The surface in play is mostly strand. One edge of the target, from N3 to I7, lies open for pairing, with polar Q4, K5 and Q6 leading to greasy I7. Beside it runs a second strand, Y41 to I45, which mixes oily side chains with the acid E44. K30 adds a positive charge from a nearby helix, and D39 a negative one from a loop.

The target is a KaiB family protein from a Calditrichota bacterium, possibly one domain of a longer chain. KaiB proteins are best known from the circadian clock of cyanobacteria. The binder is a nanobody, numbered sequentially along the chain, as is the target. Structures and outcomes alike are computed by a predictive model, not measured, and real binding may differ.

Target sequence: MDNQKQIKYHFTLYILGLSVNSQNSLYNLKQMCELYLKDDYLMEIVDVLENPELAETEKILATPTLVIHKPGPVKRLVGDLGNWDRLIELLGIDI

Starting nanobody: DVQLVESGGGVVQPGGSLRLSCVASGYLSSSDQLGWYRQAPGKEREKVAHIPSSIFIEYADSAKGRFTISRDESKNTVYLQMNSLRPEDTAAYYCRAIIPRDVRAYWGQGTLVTVSS

This is the structural model for those sequences.
Amino acid sequence: MDNQKQIKYHFTLYILGLSVNSQNSLYNLKQMCELYLKDDYLMEIVDVLENPELAETEKILATPTLVIHKPGPVKRLVGDLGNWDRLIELLGIDI
Amino acid sequence: DVQLVESGGGVVQPGGSLRLSCVASGYLSSSDQLGWYRQAPGKEREKVAHIPSSIFIEYADSAKGRFTISRDESKNTVYLQMNSLRPEDTAAYYCRAIIPRDVRAYWGQGTLVTVSS
């Protein structure tokens, strides 16, 4: 049964349509993932314009917001994710 | 568990096109993520295209502008349309599904694409 693998990193990025900050956060997160996480991550992207009830349920008060589910405990980071040192620290990446 | 079966591989001339299909046998929700990877002999497996559960679609630089990933939820199927094929696209192509509920990735067994004159 080697056709499946547990994913080490799991996070959700909440964005607001095509706003500049949302586009920047997507770009920054994608670049960080490609450099440091390879394929060992699950990135979920939620546009609050398309999912307003989910944003309310998850108490998303600002966009973009990154919610890190794994590794635990749950952590949140608001903004365009331009500070990679902060992301690396919160994700527990050993460089 | 999800099982993935790829099809549509074959031998094609440079400049040709192929459409790969990947049918999932288990339940897939709209939040499940689907993608295509490839592995040429002697090389590491690399991402070709990926659909997260949002409006964001990812392509490898080598695939951009030539390959299109798409999903038909009614048929539980993900496709990779490959145009303008080159000899360096020769590889085994693998479908991958990520199931957020499980935080697990699942792989198909692959379909072989050979681009040769």

In the starting model, the third loop (CDR3) does much of the work. V103 and A105 pair backbone to backbone with the target's I7 and K5, and W107 does the same with N3. I98 and P100 rest on L42. From the first two loops, Q33 reaches M43 and F56 covers K30 and I45. This is the first current lead. Each design below changes the lead of its moment, and only a design predicted to be better replaces it.

## Design 1: S54->T/R104->S

S54, in CDR2, has no steady contact with the target. R104, in CDR3, hydrogen-bonds to Q4 and Q6 and lies against Q6.

The model says S54->T/R104->S leaves the interface with the target intact, so the lead stays as it was. T54 still touches nothing steadily. S104 keeps only a contact with Q4, while the binder's Y106 gains a hydrogen bond to Q4. That new bond may offset some of what the shorter serine gives up.

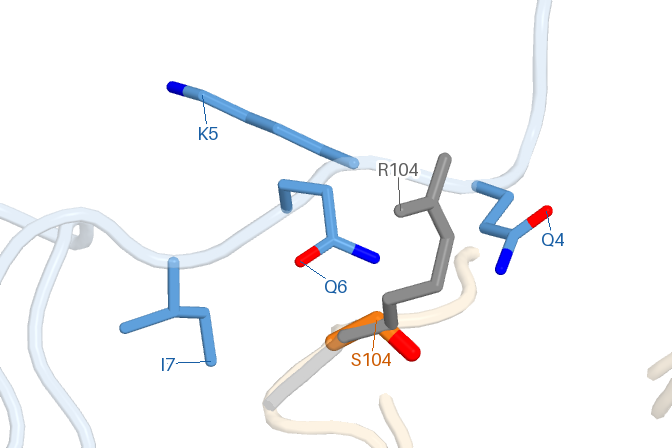
Close-up of R104->S, with the old side chain gray, the new one orange, and target residues Q4, K5, Q6 and I7 blue. Each close-up shows one of several predicted models, with close polar atoms joined by dashes; only those that persist from model to model count as bonds in the text.

## Design 2: E58->D

E58 sits in CDR2 and makes only faint contact with the target's K30 and M43.

In the model, E58->D appears to improve binding to the target, and it becomes the current lead. D58 now rests against K30 and forms a salt bridge with it, despite sitting close to the like-charged E34. Both residues are acids, so charge alone can't explain the gain; the shorter side chain probably places that charge better.

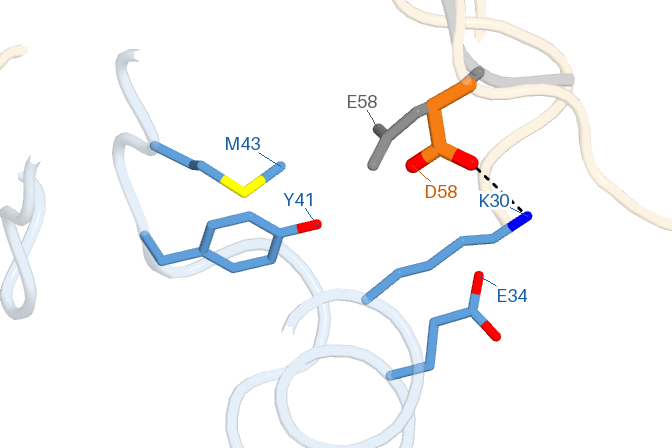
Close-up of E58->D, with target residues K30, E34, Y41 and M43.

## Design 3: R96->N

R96 opens CDR3. Its side chain hydrogen-bonds to the backbone of the target's D39 and lies against that residue.

The R96->N variant is predicted to bind the target less tightly than the current lead, which is kept. N96 has no steady contact with the target, and the backbone hydrogen bond from D102 to Q6 is lost too. Asparagine is shorter and uncharged, so it likely can't replace a long, positive side chain beside an acid.

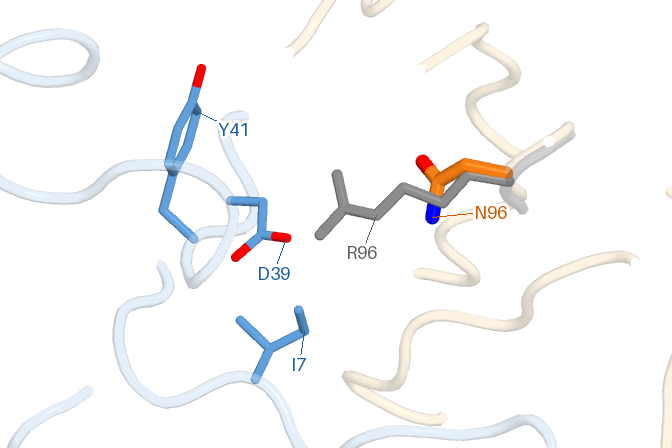
Close-up of R96->N, with target residues I7, D39 and Y41.

## Design 4: R104->G

R104 is back in the lead, hydrogen-bonding to the target's Q4 and Q6 and lying against both.

When R104->G is introduced, predicted binding to the target declines sharply, and the lead stands. The model no longer settles on a reliable placement for the binder, so the new contacts can't be read. Glycine has no side chain to offer the two glutamines, which may be part of the trouble.

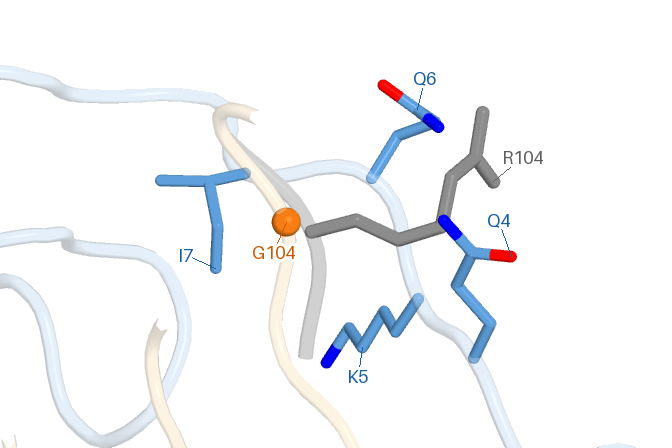
Close-up of R104->G, with target residues Q4, K5, Q6 and I7.

## Design 5: R104->K

The same arginine, with the same hold on Q4 and Q6, now becomes lysine.

R104->K is predicted to be neutral for binding the target, so the lead doesn't change. K104 keeps the hydrogen bond to Q4, loses the one to Q6, and lies against K5 and Q6. Lysine is also long and positively charged, which probably explains why the swap is tolerated.

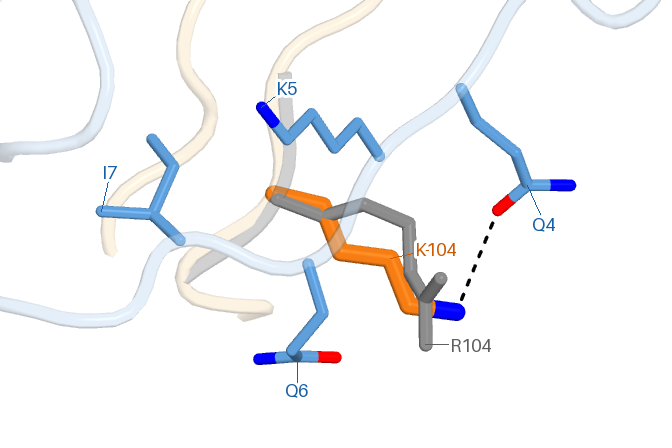
Close-up of R104->K, with target residues Q4, K5, Q6 and I7.

## Design 6: R96->S/Y106->D

R96 holds D39 as before. Y106, near the end of CDR3, lies against the target's Q4.

The model says R96->S/Y106->D weakens the interface with the target, and the lead is kept. S96 loses D39, while D106 still rests on Q4. D58 gains a hydrogen bond to Y41 but gives up its packing on K30, and P52 loses I45. Serine is probably too short to do arginine's job, but the pair alone can't divide the blame.

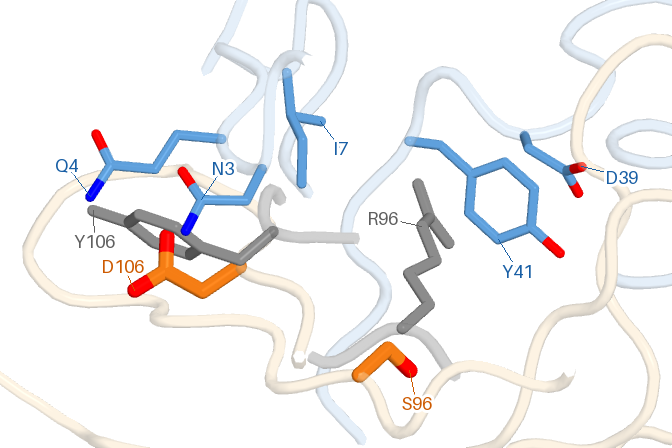
Close-up of R96->S/Y106->D, with target residues N3, Q4, I7, D39 and Y41.

## Design 7: R104->Y

Position 104 changes again, from an arginine bonded to Q4 and Q6 to a tyrosine.

R104->Y appears to impair predicted binding to the target, so the lead remains. Y104 spreads over Q4, K5 and Q6, yet both of arginine's hydrogen bonds are gone. A bulky aromatic ring seems a poorer match for these polar neighbors than a flexible, charged chain.

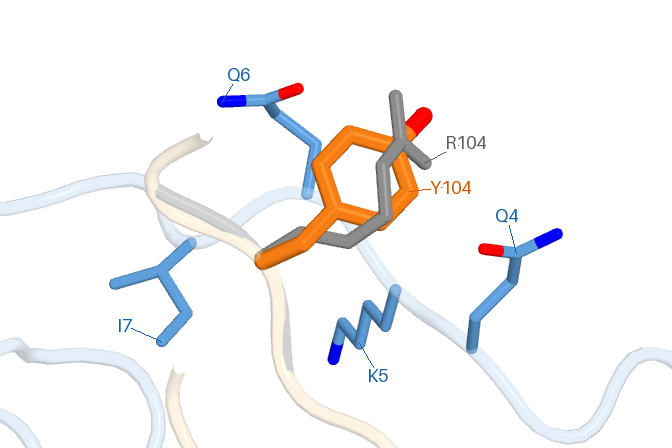
Close-up of R104->Y, with target residues Q4, K5, Q6 and I7.

## Design 8: P100->F/V103->I

Both residues are in CDR3. P100 rests on L42 and E44. V103 touches I7 and H10, and its backbone hydrogen-bonds to Q6 and I7.

The P100->F/V103->I variant is predicted to bind the target far less tightly than the current lead, which stays. The model gives no dependable placement, so there are no contacts to interpret. Both new side chains are larger, and crowding is plausible, but nothing here separates the two mutations.

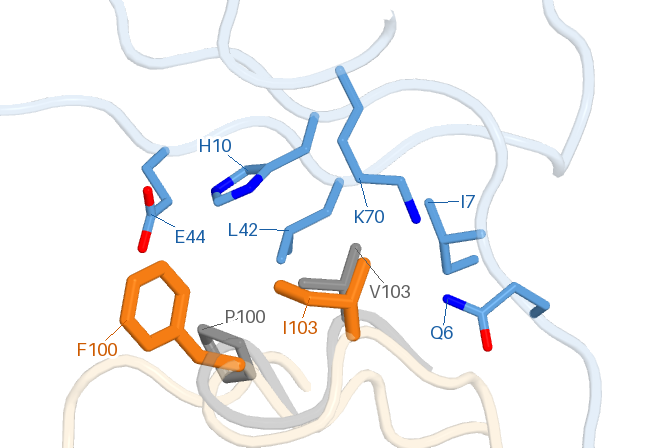
Close-up of P100->F/V103->I, with target residues Q6, I7, H10, L42, E44 and K70.

## Design 9: Y106->D

Here Y106, which lies against Q4, changes alone.

When Y106->D is introduced into the current lead, predicted binding to the target declines, and the lead is unchanged. D106 only grazes N3 and Q4. Nearby, D102 and V103 lose their backbone hydrogen bonds to Q6, and R104 loses its bond to Q4. A small, charged side chain is likely a weak substitute for tyrosine's broad ring.

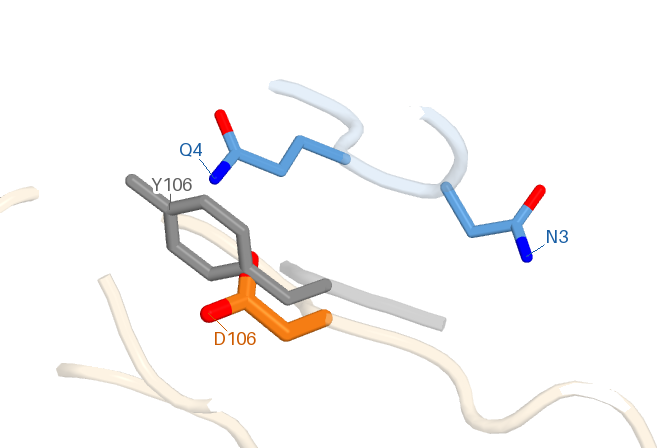
Close-up of Y106->D, with target residues N3 and Q4.

## Design 10: V103->P

V103 sits where CDR3 pairs with the target's edge strand, its backbone bonded to Q6 and I7 and its side chain against I7 and H10.

V103->P is predicted to be strongly detrimental to binding the target, so the lead holds. The modelled placement is again unreliable. Proline lacks the backbone hydrogen that other residues can use in strand pairing, which probably makes it a bad fit here.

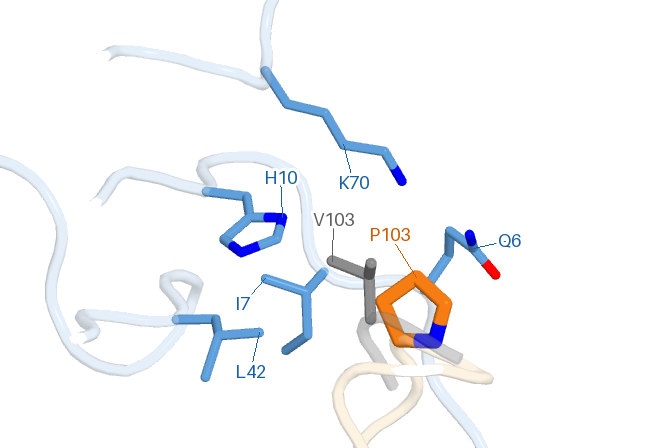
Close-up of V103->P, with target residues Q6, I7, H10, L42 and K70.

## Design 11: P52->Y

P52, in CDR2, touches only the target's I45.

The model says P52->Y strengthens the interface with the target, and the new lead carries it alongside E58->D. Y52 covers Y41, M43 and I45 and hydrogen-bonds to Y41. Elsewhere, the binder's K47 gains a salt bridge with E34. Tyrosine is larger than proline and has a polar end, so it can likely both cover the strand and bond to it.

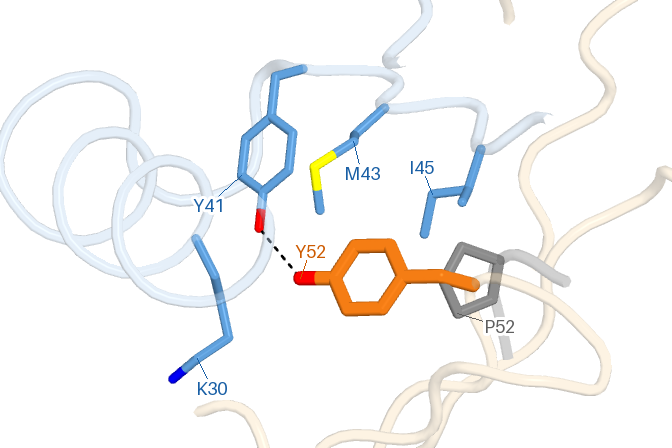
Close-up of P52->Y, with target residues K30, Y41, M43 and I45.

## Design 12: D102->R

D102, in CDR3, contributes a hydrogen bond from its backbone to the target's Q6.

D102->R appears to impair predicted binding severely, and the lead stays put. R102 has no steady contact with the target. Y37 also loses D39, and R104 no longer rests on Q6. The mutation reverses a charge, but the contacts don't show why the effect is so large.

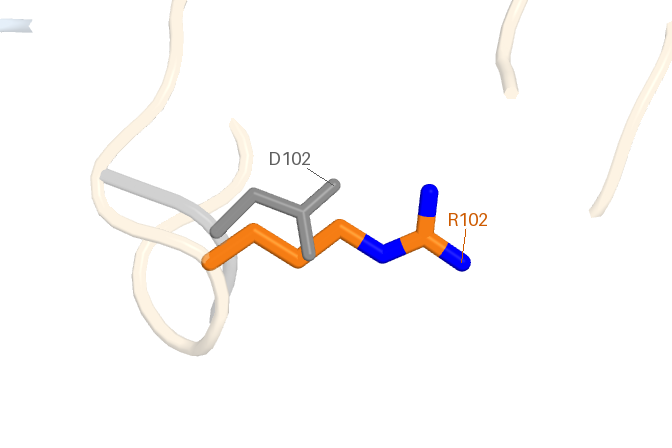
Close-up of D102->R, with no target residue close enough to be drawn.

## Design 13: R96->N/R104->K

In this lead R96 still holds D39, while R104 bonds to Q4 and Q6 and lies against K5 and Q6.

The R96->N/R104->K variant is predicted to bind the target less tightly than the current lead, which is kept. N96 again loses D39; K104 keeps its bond to Q4 and its contact with Q6. On the earlier lead, R96->N alone was predicted to be harmful and R104->K alone neutral, so the loss at 96 is the likelier cause.

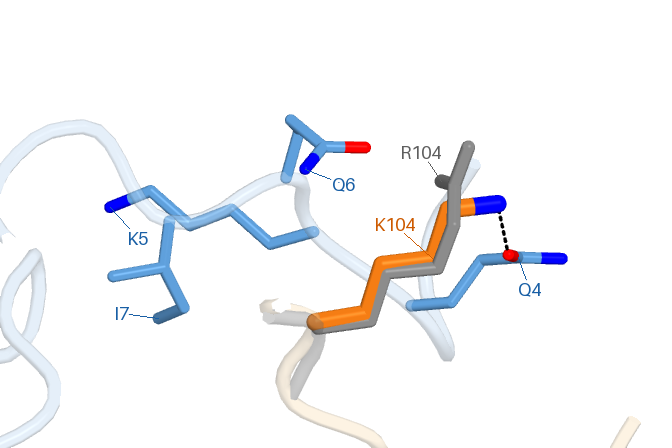
Close-up of R104->K, with target residues Q4, K5, Q6 and I7.

## Design 14: P100->A/D102->R

P100 rests on L42 and E44, and D102 supplies its backbone bond to Q6.

When P100->A/D102->R is introduced, predicted binding to the target improves, and both mutations join the lead. A100 barely reaches L42 and E44, but R102 keeps the backbone bond to Q6, and Q33 now rests on L42. D102->R alone was predicted to be very harmful, so P100->A makes the difference beside it. Perhaps the smaller alanine lets the loop accommodate arginine; P100->A was not tried alone.

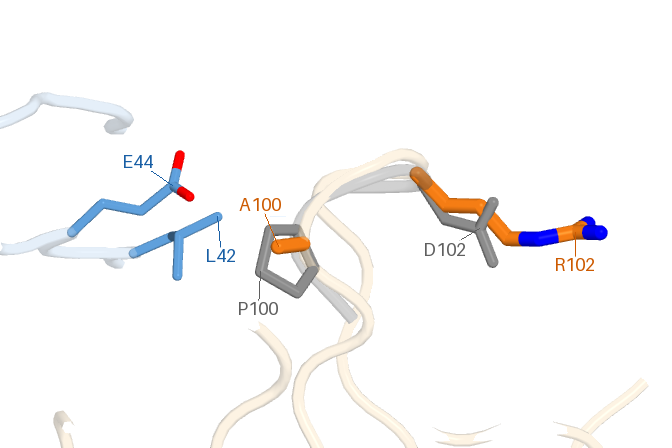
Close-up of P100->A/D102->R, with target residues L42 and E44.

## Design 15: F56->I

F56, in CDR2, covers L26, K30, M43 and I45.

F56->I is predicted to be detrimental to binding the target, leaving the lead in place. I56 touches only I45. Isoleucine is just as greasy but smaller and not aromatic, so it probably covers too little of this patch.

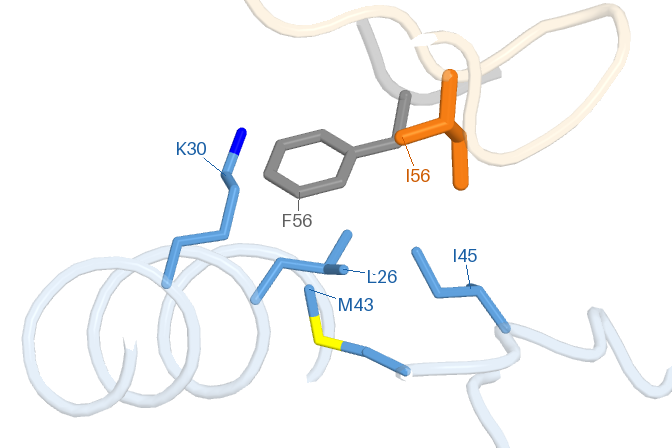
Close-up of F56->I, with target residues L26, K30, M43 and I45.

## Design 16: Y52->E/I55->L

Y52 bonds to Y41 and covers Y41, M43 and I45. Its CDR2 neighbor I55 only brushes I15 and I45.

The model says Y52->E/I55->L greatly weakens the interface with the target, so the lead is kept. E52 barely meets K30 and M43, and L55 has no steady contact. Trading an aromatic ring for a charged chain over a partly oily strand is a likely cause, though I55->L isn't tested separately.

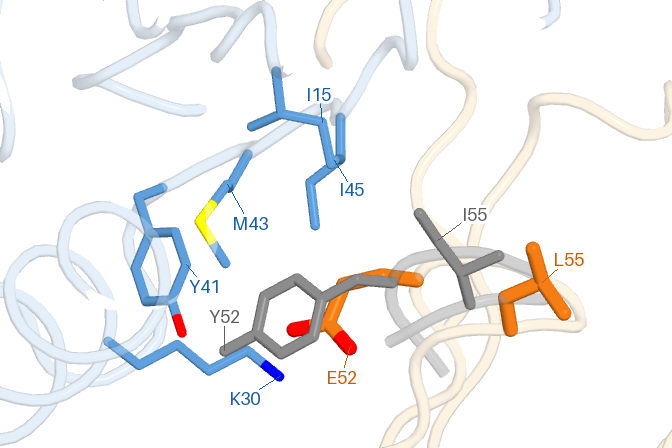
Close-up of Y52->E/I55->L, with target residues I15, K30, Y41, M43 and I45.

## Design 17: D58->N/R96->N

D58 holds K30 through a salt bridge, and R96 holds D39.

D58->N/R96->N appears to impair predicted binding severely, and the lead doesn't move. No trustworthy placement emerges, so contacts can't be compared. Asparagine is uncharged and can't form a salt bridge with K30. R96->N was already predicted to be harmful alone, so the share due to D58->N is unknown.

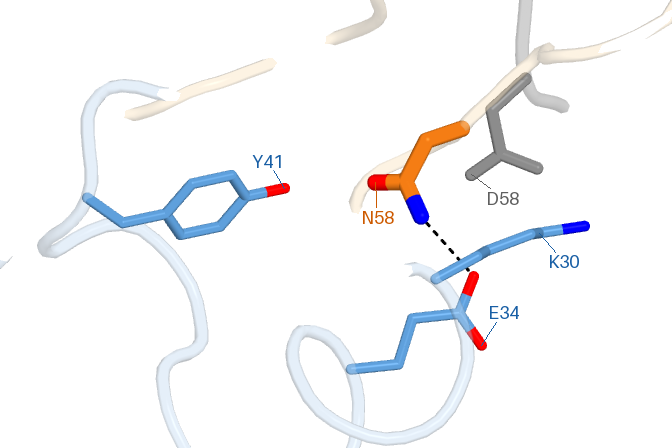
Close-up of D58->N, with target residues K30, E34 and Y41.

## Design 18: Q33->M

Q33, in CDR1, rests on L42, and its side chain hydrogen-bonds to the backbone of M43.

The Q33->M variant is predicted to bind the target far less tightly than the current lead. M33 touches Y41 and L42, and Y37 gains a hydrogen bond to D39, but the bond to M43 is gone. Methionine offers oily contact without glutamine's polar group, which likely matters here.

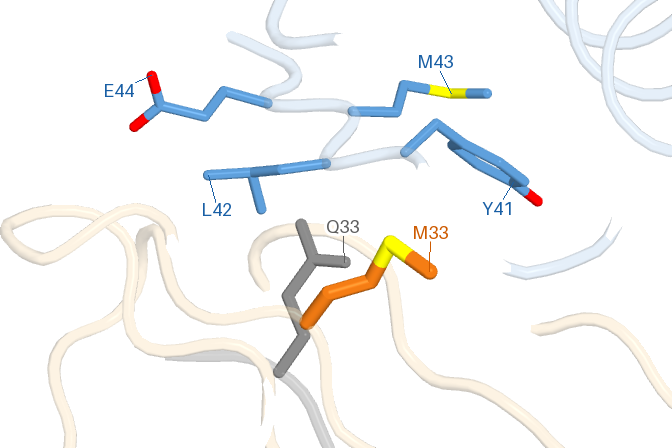
Close-up of Q33->M, with target residues Y41, L42, M43 and E44.

## The best design, and what this target wants

The overall best is design 14, which carries P52->Y, E58->D, P100->A and D102->R. It is predicted to bind far better than the starting nanobody.

Final sequence: DVQLVESGGGVVQPGGSLRLSCVASGYLSSSDQLGWYRQAPGKEREKVAHIYSSIFIDYADSAKGRFTISRDESKNTVYLQMNSLRPEDTAAYYCRAIIARRVRAYWGQGTLVTVSS

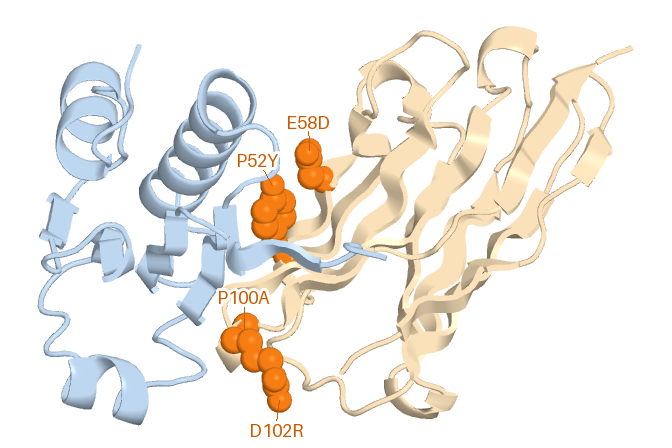
The whole final complex, with the target pale blue, the binder pale orange, and the side chains that differ from the start as orange spheres.

The predictions favor a CDR3 that pairs with the target's edge strand while CDR1 and CDR2 cover the strand beside it. At 103, keep valine and avoid proline; isoleucine failed only alongside P100->F, so its own effect is unknown. At 104, a long, positive side chain suits Q4 and Q6. Serine also passed, together with S54->T, while tyrosine looked worse and glycine much worse. At 106, keep tyrosine's ring rather than aspartate.

Position 96 wants arginine to hold D39: asparagine fell short alone, and serine did so in a pair. Position 33 wants a side chain that can hydrogen-bond to M43, not merely an oily one.

In CDR2, the predictions favor broad aromatic residues at 52 and 56, and a short acid at 58 to meet K30. Glutamate at 52 and asparagine at 58 look unpromising, though each was tried only with a second mutation.

Finally, treat 100 and 102 as a pair. Arginine at 102 is predicted to help only with alanine at 100, a reminder that a mutation that fails alone may still work in company.